# Mutating a nanobody against a GRAM domain-containing protein

The target was a GRAM domain-containing protein from Saprospirales.

Target sequence: MDMHSLSPIFTTPASLWDGIRQLPGTLELWGQEVVFRFANFKDSHLDLVIPISEIEIAEEYLVFDLARNGLRIESKGGRYDLFVLEDVPRFKHALAKELARLDSKS

Starting nanobody, numbered sequentially along the chain: QVQLVETGGGLVQAGGSLRLSCATSGFTLSDYAVGWYRQAPGKERELVASIPVIGITSYADSVKGRFTISRDNAKNTISLEMNSLKPDDTAVYYCNILDPRGRGYDNWGQGTQVTVSS

Co-folded model of the target and the binder:
Amino acid sequence: MDMHSLSPIFTTPASLWDGIRQLPGTLELWGQEVVFRFANFKDSHLDLVIPISEIEIAEEYLVFDLARNGLRIESKGGRYDLFVLEDVPRFKHALAKELARLDSKS
Amino acid sequence: QVQLVETGGGLVQAGGSLRLSCATSGFTLSDYAVGWYRQAPGKERELVASIPVIGITSYADSVKGRFTISRDNAKNTISLEMNSLKPDDTAVYYCNILDPRGRGYDNWGQGTQVTVSS
Repeated sequence: MDMHSLSPIFTTPASLWDGIRQLPGTLELWGQEVVFRFANFKDSHLDLVIPISEIEIAEEYLVFDLARNGLRIESKGGRYDLFVLEDVPRFKHALAKELARLDSKS
Repeated sequence: QVQLVETGGGLVQAGGSLRLSCATSGFTLSDYAVGWYRQAPGKERELVASIPVIGITSYADSVKGRFTISRDNAKNTISLEMNSLKPDDTAVYYCNILDPRGRGYDNWGQGTQVTVSS
């Protein structure tokens, strides 16, 4: 289905771990990429863009061993990013659909 | 130097309330997820409450509904409001910065003793 992407498929408030710091922002799912948009410009020069084609694993993790609101995204080259968001299963399922769509086209 | 100083503990009867306070220095509190741990004699330290930078708080099942964590980034303070206290809540309480797995930063304060009498 071709569509002009004027808004993300899914967006949610989130934070990104930077070592032991948490950087606030929003996590967005687009048809070709995941984007983390930083709320505070001084914490980053550019938004974090993860092309979906580079994602190898997207898994839940237990934040603080207490809450199932962690999302780990592993990408090609051994990189990974840790996010905290409210509804991880919903984001993960939406991402899994986009990953499956891209795999069926290759 | 990261410093964490816990205060507000004391002796209280079961059903009572206490408010713990954690004064922080040496880091920008607003950049960090933080939490409260407790350690009873002969037991391992356990995380009981956490508050990430985006204010989604989480609690251990044993304290849900009774404890409330909060932070005041401008005052460099983390607080724990404890209500409906039980003897099982007797422990030394510590605040700390949290890593993604809930492990505390390796520079613990002295903690503050909470003793709940039956």

Nothing was tested at the bench, so every structure and every effect on binding here is a computed prediction.

## The CDR2 and CDR3 contacts

Round 1 put S50D and I56E into the nanobody's CDR2, and predicted affinity came out lower than for the parent, meaning the best design so far. Ser50 had rested against target Phe64, and Ile56 against target Glu86. The mutant could not be placed reliably, so its contacts are unknown. Plausibly, one carboxylate was costly to bury beside an aromatic ring and the other was repelled by the glutamate.

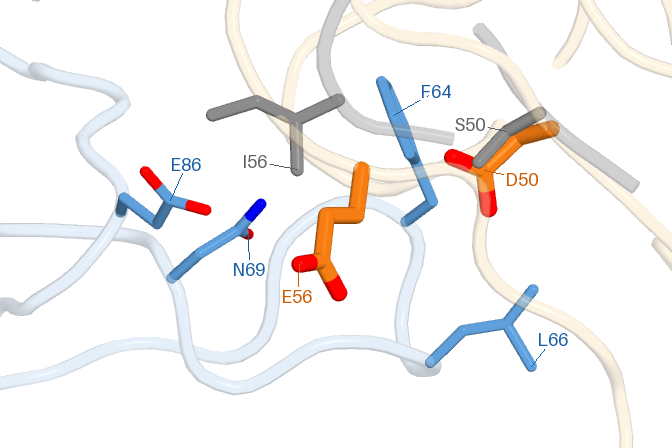
S50D and I56E near target Phe64, Leu66, Asn69 and Glu86, with old side chains in gray, new ones in orange and target residues in blue. Throughout, dashed lines are the polar contacts of just the one model drawn; the text follows the consensus of the predictions, so the two can differ.

In round 2, the predicted result of V53P with P100L was a large gain, and this design became the parent. Pro53 stayed against target Gln22 and Pro24 but gave up valine's backbone hydrogen bond to Gln22. Leu100 kept proline's contacts with target Trp17 and Leu82 and its backbone hydrogen bond with Phe64, while also reaching Tyr61. Elsewhere, binder Asp31 and Ile56 picked up target Leu23 and Leu85, respectively, and binder Pro52 left Phe64. Leucine may have filled the hydrophobic patch better, and the new proline may have stiffened CDR2, but neither mutation was tried alone.

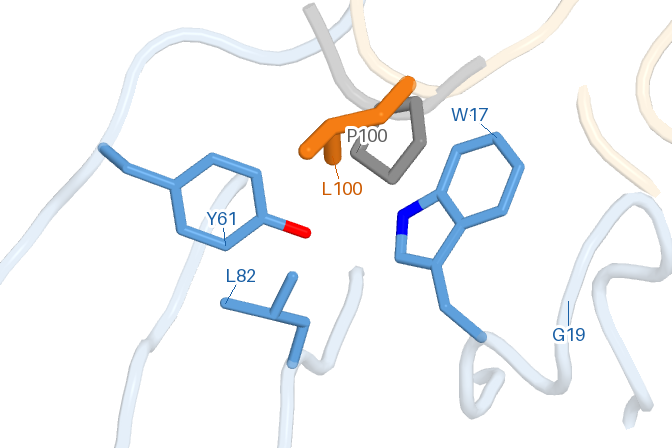
P100L with target Trp17, Gly19, Tyr61 and Leu82.

Once R101I was made in round 3, the modelled interaction was weakened. Both side chains at this CDR3 position only grazed target Phe64 and Asp65, so the contacts did not explain the loss. Removing a positive charge near the aspartate is one possible cause.

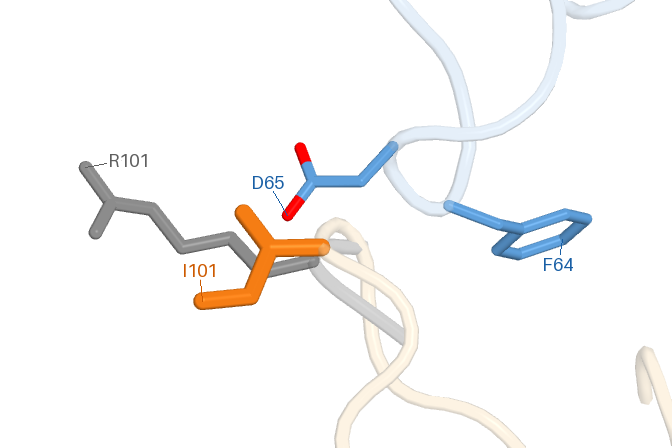
R101I with target Phe64 and Asp65.

After L98I in round 4, predicted affinity was about the same, and the parent was kept. Isoleucine lay against target Phe64 just as leucine had. Binder Leu100 lost its contact with target Tyr61 and its backbone hydrogen bond with Phe64, which suggests that neither was essential.

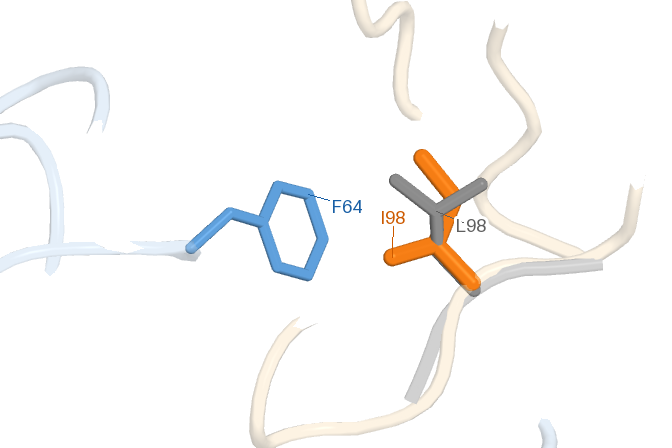
L98I beside target Phe64.

Round 5 tried L100Y, a predicted loss relative to the parent. Tyrosine still met target Trp17 and Tyr61 and kept the backbone bond with Phe64, but it no longer touched Leu82. A branched aliphatic side chain probably fitted this patch better than a long, flat ring.

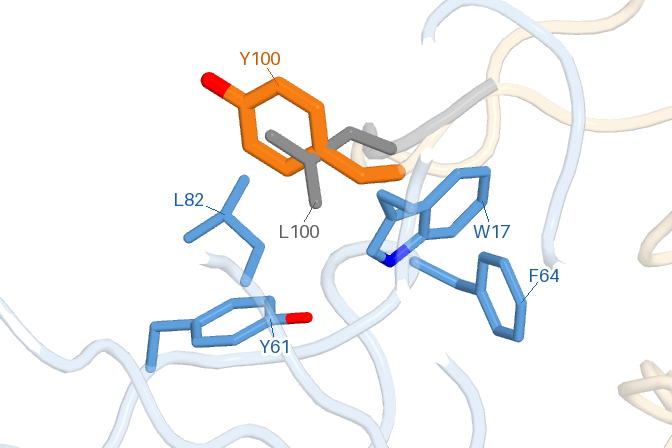
L100Y with target Trp17, Tyr61, Phe64 and Leu82.

With I56V in round 6, the modelled interaction was roughly preserved, and the mutation was not carried forward. The shorter side chain kept target Glu86 but let go of Leu85. Binder Ile54 picked up that leucine, perhaps compensating for the missing carbon.

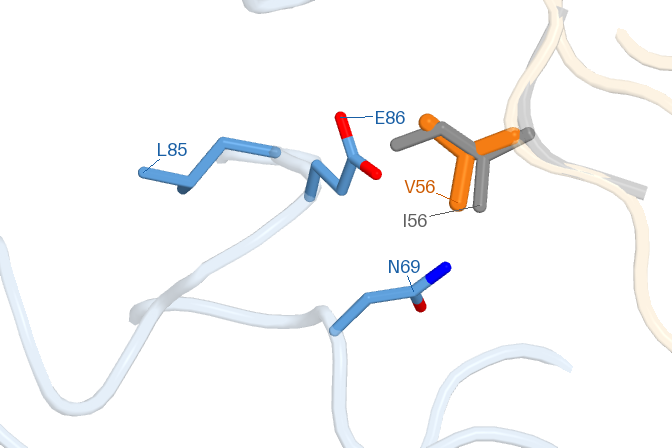
I56V with target Asn69, Leu85 and Glu86.

After I54M in round 7, predicted affinity was far lower. Ile54 had nestled among target Ala14, Ser15, Pro24 and Val84, all on strands, whereas the mutant gave no trustworthy binding geometry. That surface may need a compact, β-branched side chain rather than a long, flexible one.

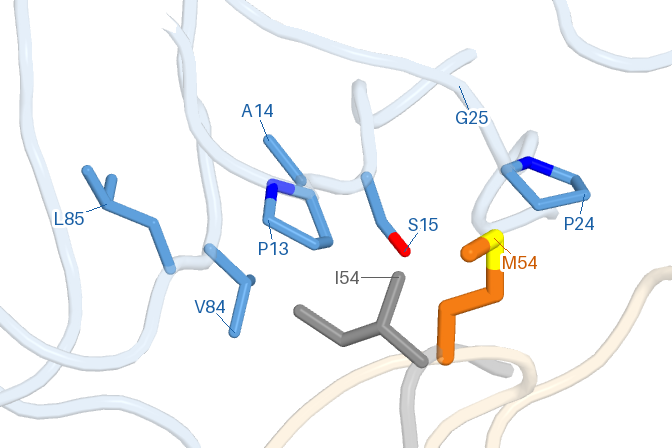
I54M among target Pro13, Ala14, Ser15, Pro24, Gly25, Val84 and Leu85.

## CDR1 and the rim of the interface

Round 8 combined D31L in CDR1 with L98P in CDR3, and the prediction was a wash, so the parent stayed. Leu31 kept the backbone hydrogen bond with target Gln22 and the contact with Leu23, trading Arg21 for Pro24, which binder Pro53 stopped touching. Pro98 still leaned on target Phe64. A bond between backbones needs no particular side chain, which may explain the tolerance at position 31.

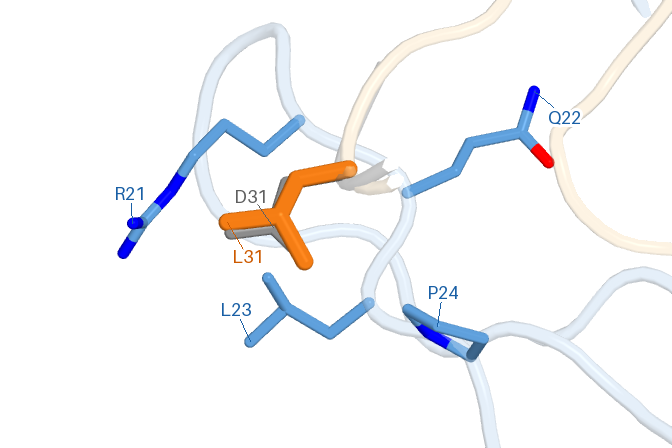
D31L alongside target Arg21, Gln22, Leu23 and Pro24.

Once S30T and Y32K were made in round 9, the modelled interaction was badly undermined. Ser30 had only brushed target Gln22 and Pro24, while Tyr32 had packed against Ile20 and Arg21. Losing that ring is the likelier cause, but the mutations came together and the mutant's placement was too uncertain to inspect.

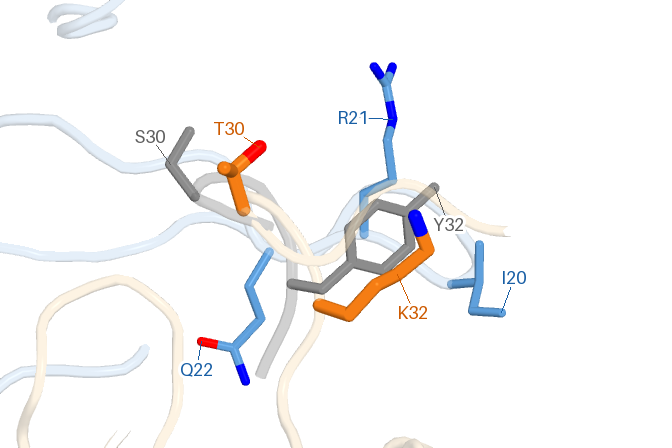
Y32K and S30T with target Ile20, Arg21 and Gln22.

After R101H in round 10, predicted affinity was higher, giving a new parent. Where arginine had scarcely reached the target, histidine packed against its Asp65 and hydrogen-bonded to it. Given the earlier loss with isoleucine, this position seemed to favor a polar group held at the right distance from the carboxylate.

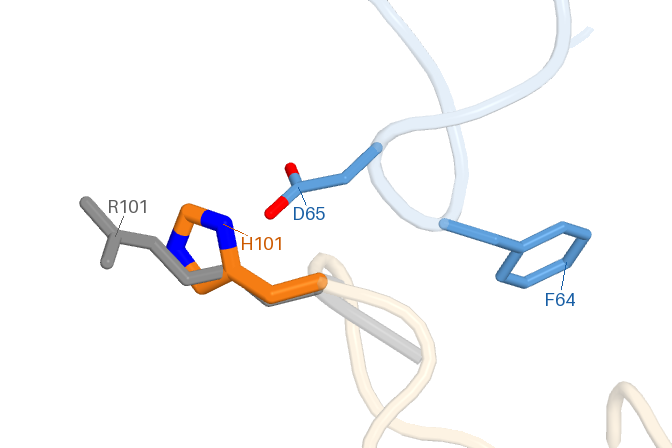
R101H with target Phe64 and Asp65.

Round 11 paired Y59M in CDR2 with I97A in CDR3, for a large predicted loss. Tyr59 had made only glancing contact with target Leu66, as had Ile97 with target Ile20, and no reliable complex emerged for the mutant. Such light contacts do not account for the result. One or both residues may have supported the nanobody's own structure.

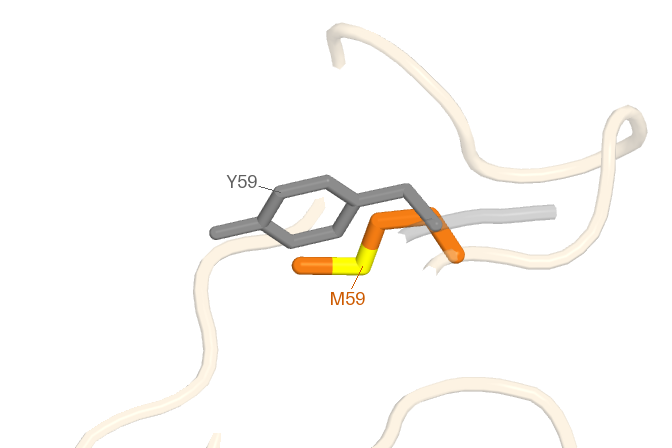
Y59M, with no target residue close enough to be drawn.

## Around target Ser15, Gln22 and Phe64

With P52N in round 12, the modelled interaction was strengthened, and the mutation joined the parent. Pro52 had hardly touched target Gln22 and Val84, but Asn52 packed against Gln22 and hydrogen-bonded to both it and Ser15. Binder Ile54 exchanged target Ser15 and Val84 for Pro13, and binder Ile56 lost target Glu86. An amide can both donate and accept hydrogen bonds, which probably suited this polar spot.

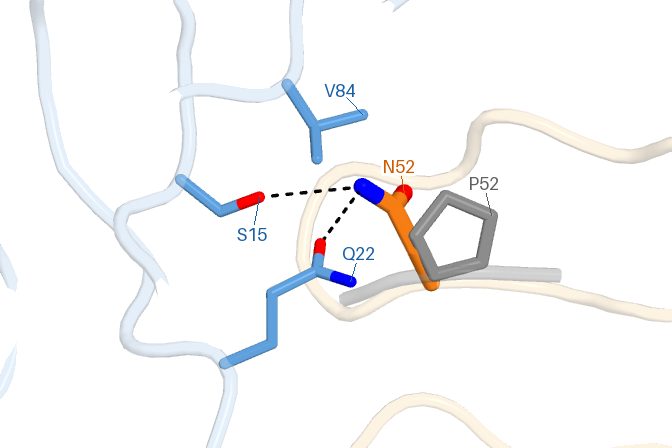
P52N with target Ser15, Gln22 and Val84.

After G102S in round 13, predicted affinity was lower. Serine pressed on target Phe64, which glycine had only skimmed, and contacts formed elsewhere with target Leu66 and Val84. However, binder His101 lost its hydrogen bond to Asp65, and Leu100 lost target Tyr61 and the backbone bond with Phe64. Since round 4 had tolerated those same Leu100 losses, the His101 bond or a need for glycine's flexibility is the better suspect.

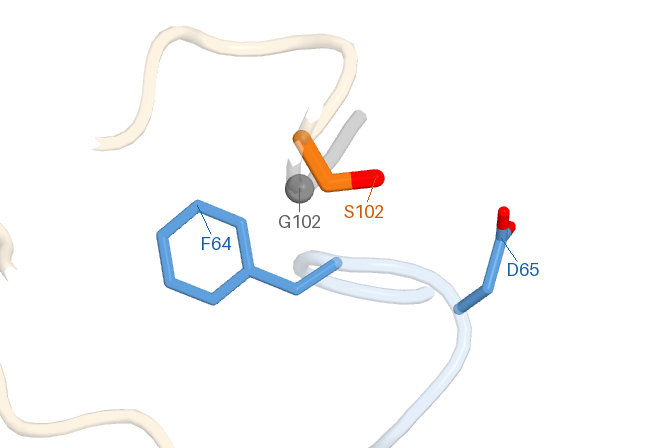
G102S with target Phe64 and Asp65.

In round 14, N52Q with I54R amounted to a large predicted loss against the parent. Gln52 kept the hydrogen bond to target Gln22 and reached Phe64, but lost the bond to Ser15. Arg54 held target Pro13 and Ala14 but not Pro24. Binder Pro53 also left Pro24, and Leu100 left target Leu82. Either longer side chain could have disturbed the fit.

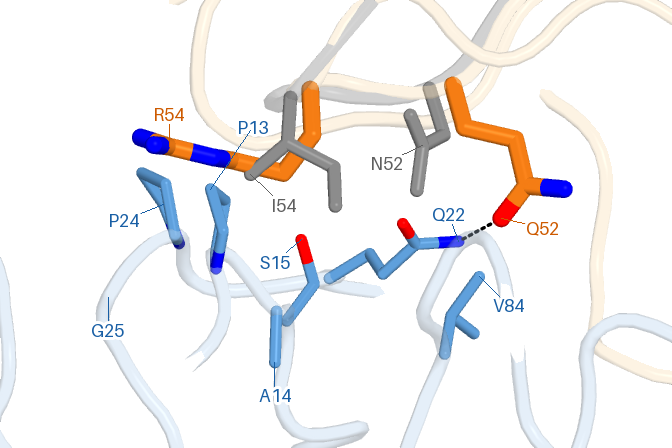
I54R and N52Q with target Pro13, Ala14, Ser15, Gln22, Pro24, Gly25 and Val84.

Once N52Y and G102V were made in round 15, the modelled interaction was severely weakened. Tyr52 lay against target Gln22 and Val63 without either of asparagine's hydrogen bonds, while Val102, like glycine, hardly met Phe64. Binder Leu47 and Ser58 gained target Leu66, but Phe64 lost its packing with binder Ala33 and Ser50 and its backbone bond with Leu100. Added bulk may have displaced the loops, though the two mutations could not be separated.

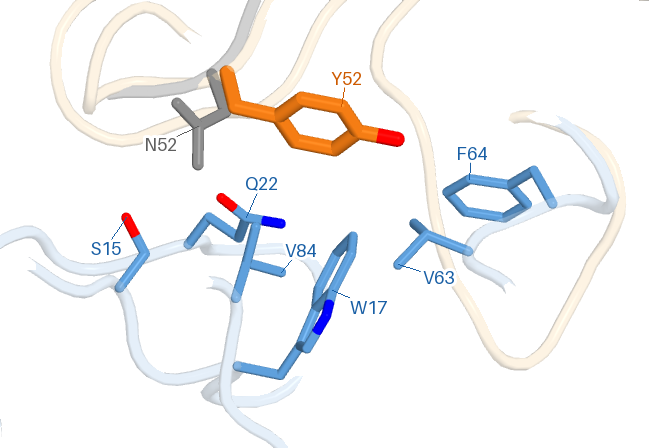
N52Y with target Ser15, Trp17, Gln22, Val63, Phe64 and Val84.

After N52L alone in round 16, predicted affinity was far lower. Leucine packed against target Phe64 and made neither hydrogen bond. Binder Ile54 shifted from target Pro13 and Pro24 to Val84 and Leu85, Ile56 regained target Glu86, and Leu100 lost target Leu82. Leucine is close to asparagine in size, so the amide was probably what mattered.

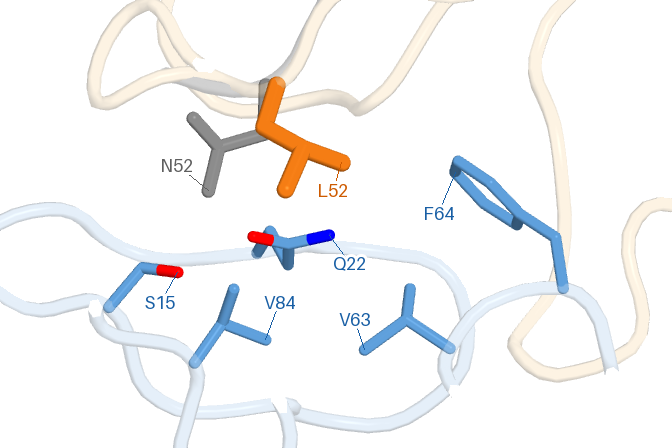
N52L with target Ser15, Gln22, Val63, Phe64 and Val84.

Round 17 tried P53L with I56V, and the computed outcome was a large loss. Leu53 added target Leu23 to proline's contacts with Gln22 and Pro24, while Val56 moved from target Leu85 to Asn69 and Val84. Contacts also appeared with target Leu66 and Ala67, but binder Asp31 and Asn52 stopped packing on Leu23 and Gln22, respectively. Suspicion falls on losing the proline, because I56V had been neutral, albeit in an earlier parent.

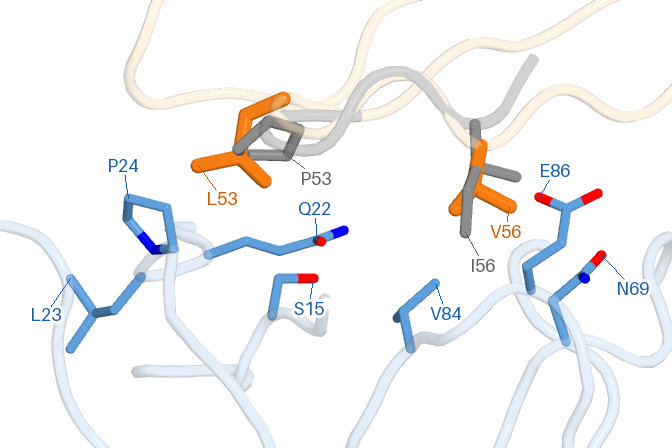
I56V and P53L with target Gln22, Leu23, Pro24, Asn69, Val84 and Glu86.

## The interface as a whole

The best design came from round 12. It carried P52N, V53P, P100L and R101H, had a confidently modelled interface, and was predicted to bind far better than the starting nanobody.

Final sequence: QVQLVETGGGLVQAGGSLRLSCATSGFTLSDYAVGWYRQAPGKERELVASINPIGITSYADSVKGRFTISRDNAKNTISLEMNSLKPDDTAVYYCNILDLHGRGYDNWGQGTQVTVSS

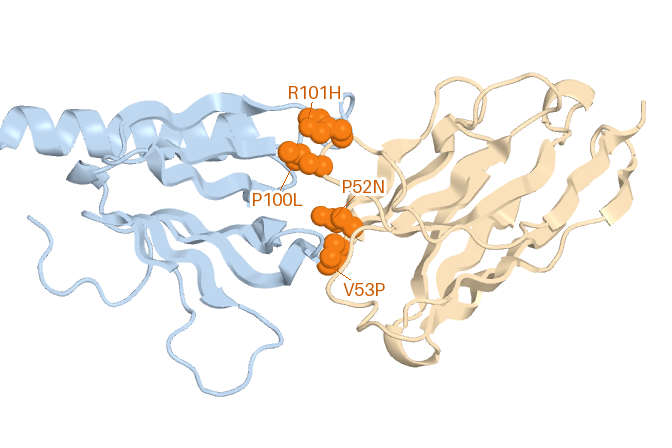
The final complex, with the target in pale blue, the binder in pale orange and side chains that differ from the start as orange spheres.

In CDR2, the predictions favored a short amide at position 52 to bond with target Ser15 and Gln22, followed by compact Pro53 and Ile54 against target Pro24 and its neighbors. In CDR3, they favored leucine at 100 for the target's Trp17, Tyr61 and Leu82 patch, histidine at 101 for its Asp65, and glycine at 102. Binder Ala33, Ser50 and Leu98 surrounded target Phe64, while CDR1 supplied a backbone bond from position 31 to target Gln22 and an aromatic ring at 32 against target Ile20 and Arg21.

Positions 31, 56 and 98 tolerated some hydrophobic swaps. The predictions argued against larger or nonpolar residues at 52, long side chains at 54, tyrosine at 100, isoleucine at 101 and paired acids at 50 and 56. They also warned against replacing binder Tyr59 and Ile97 together, however little those residues touched the target.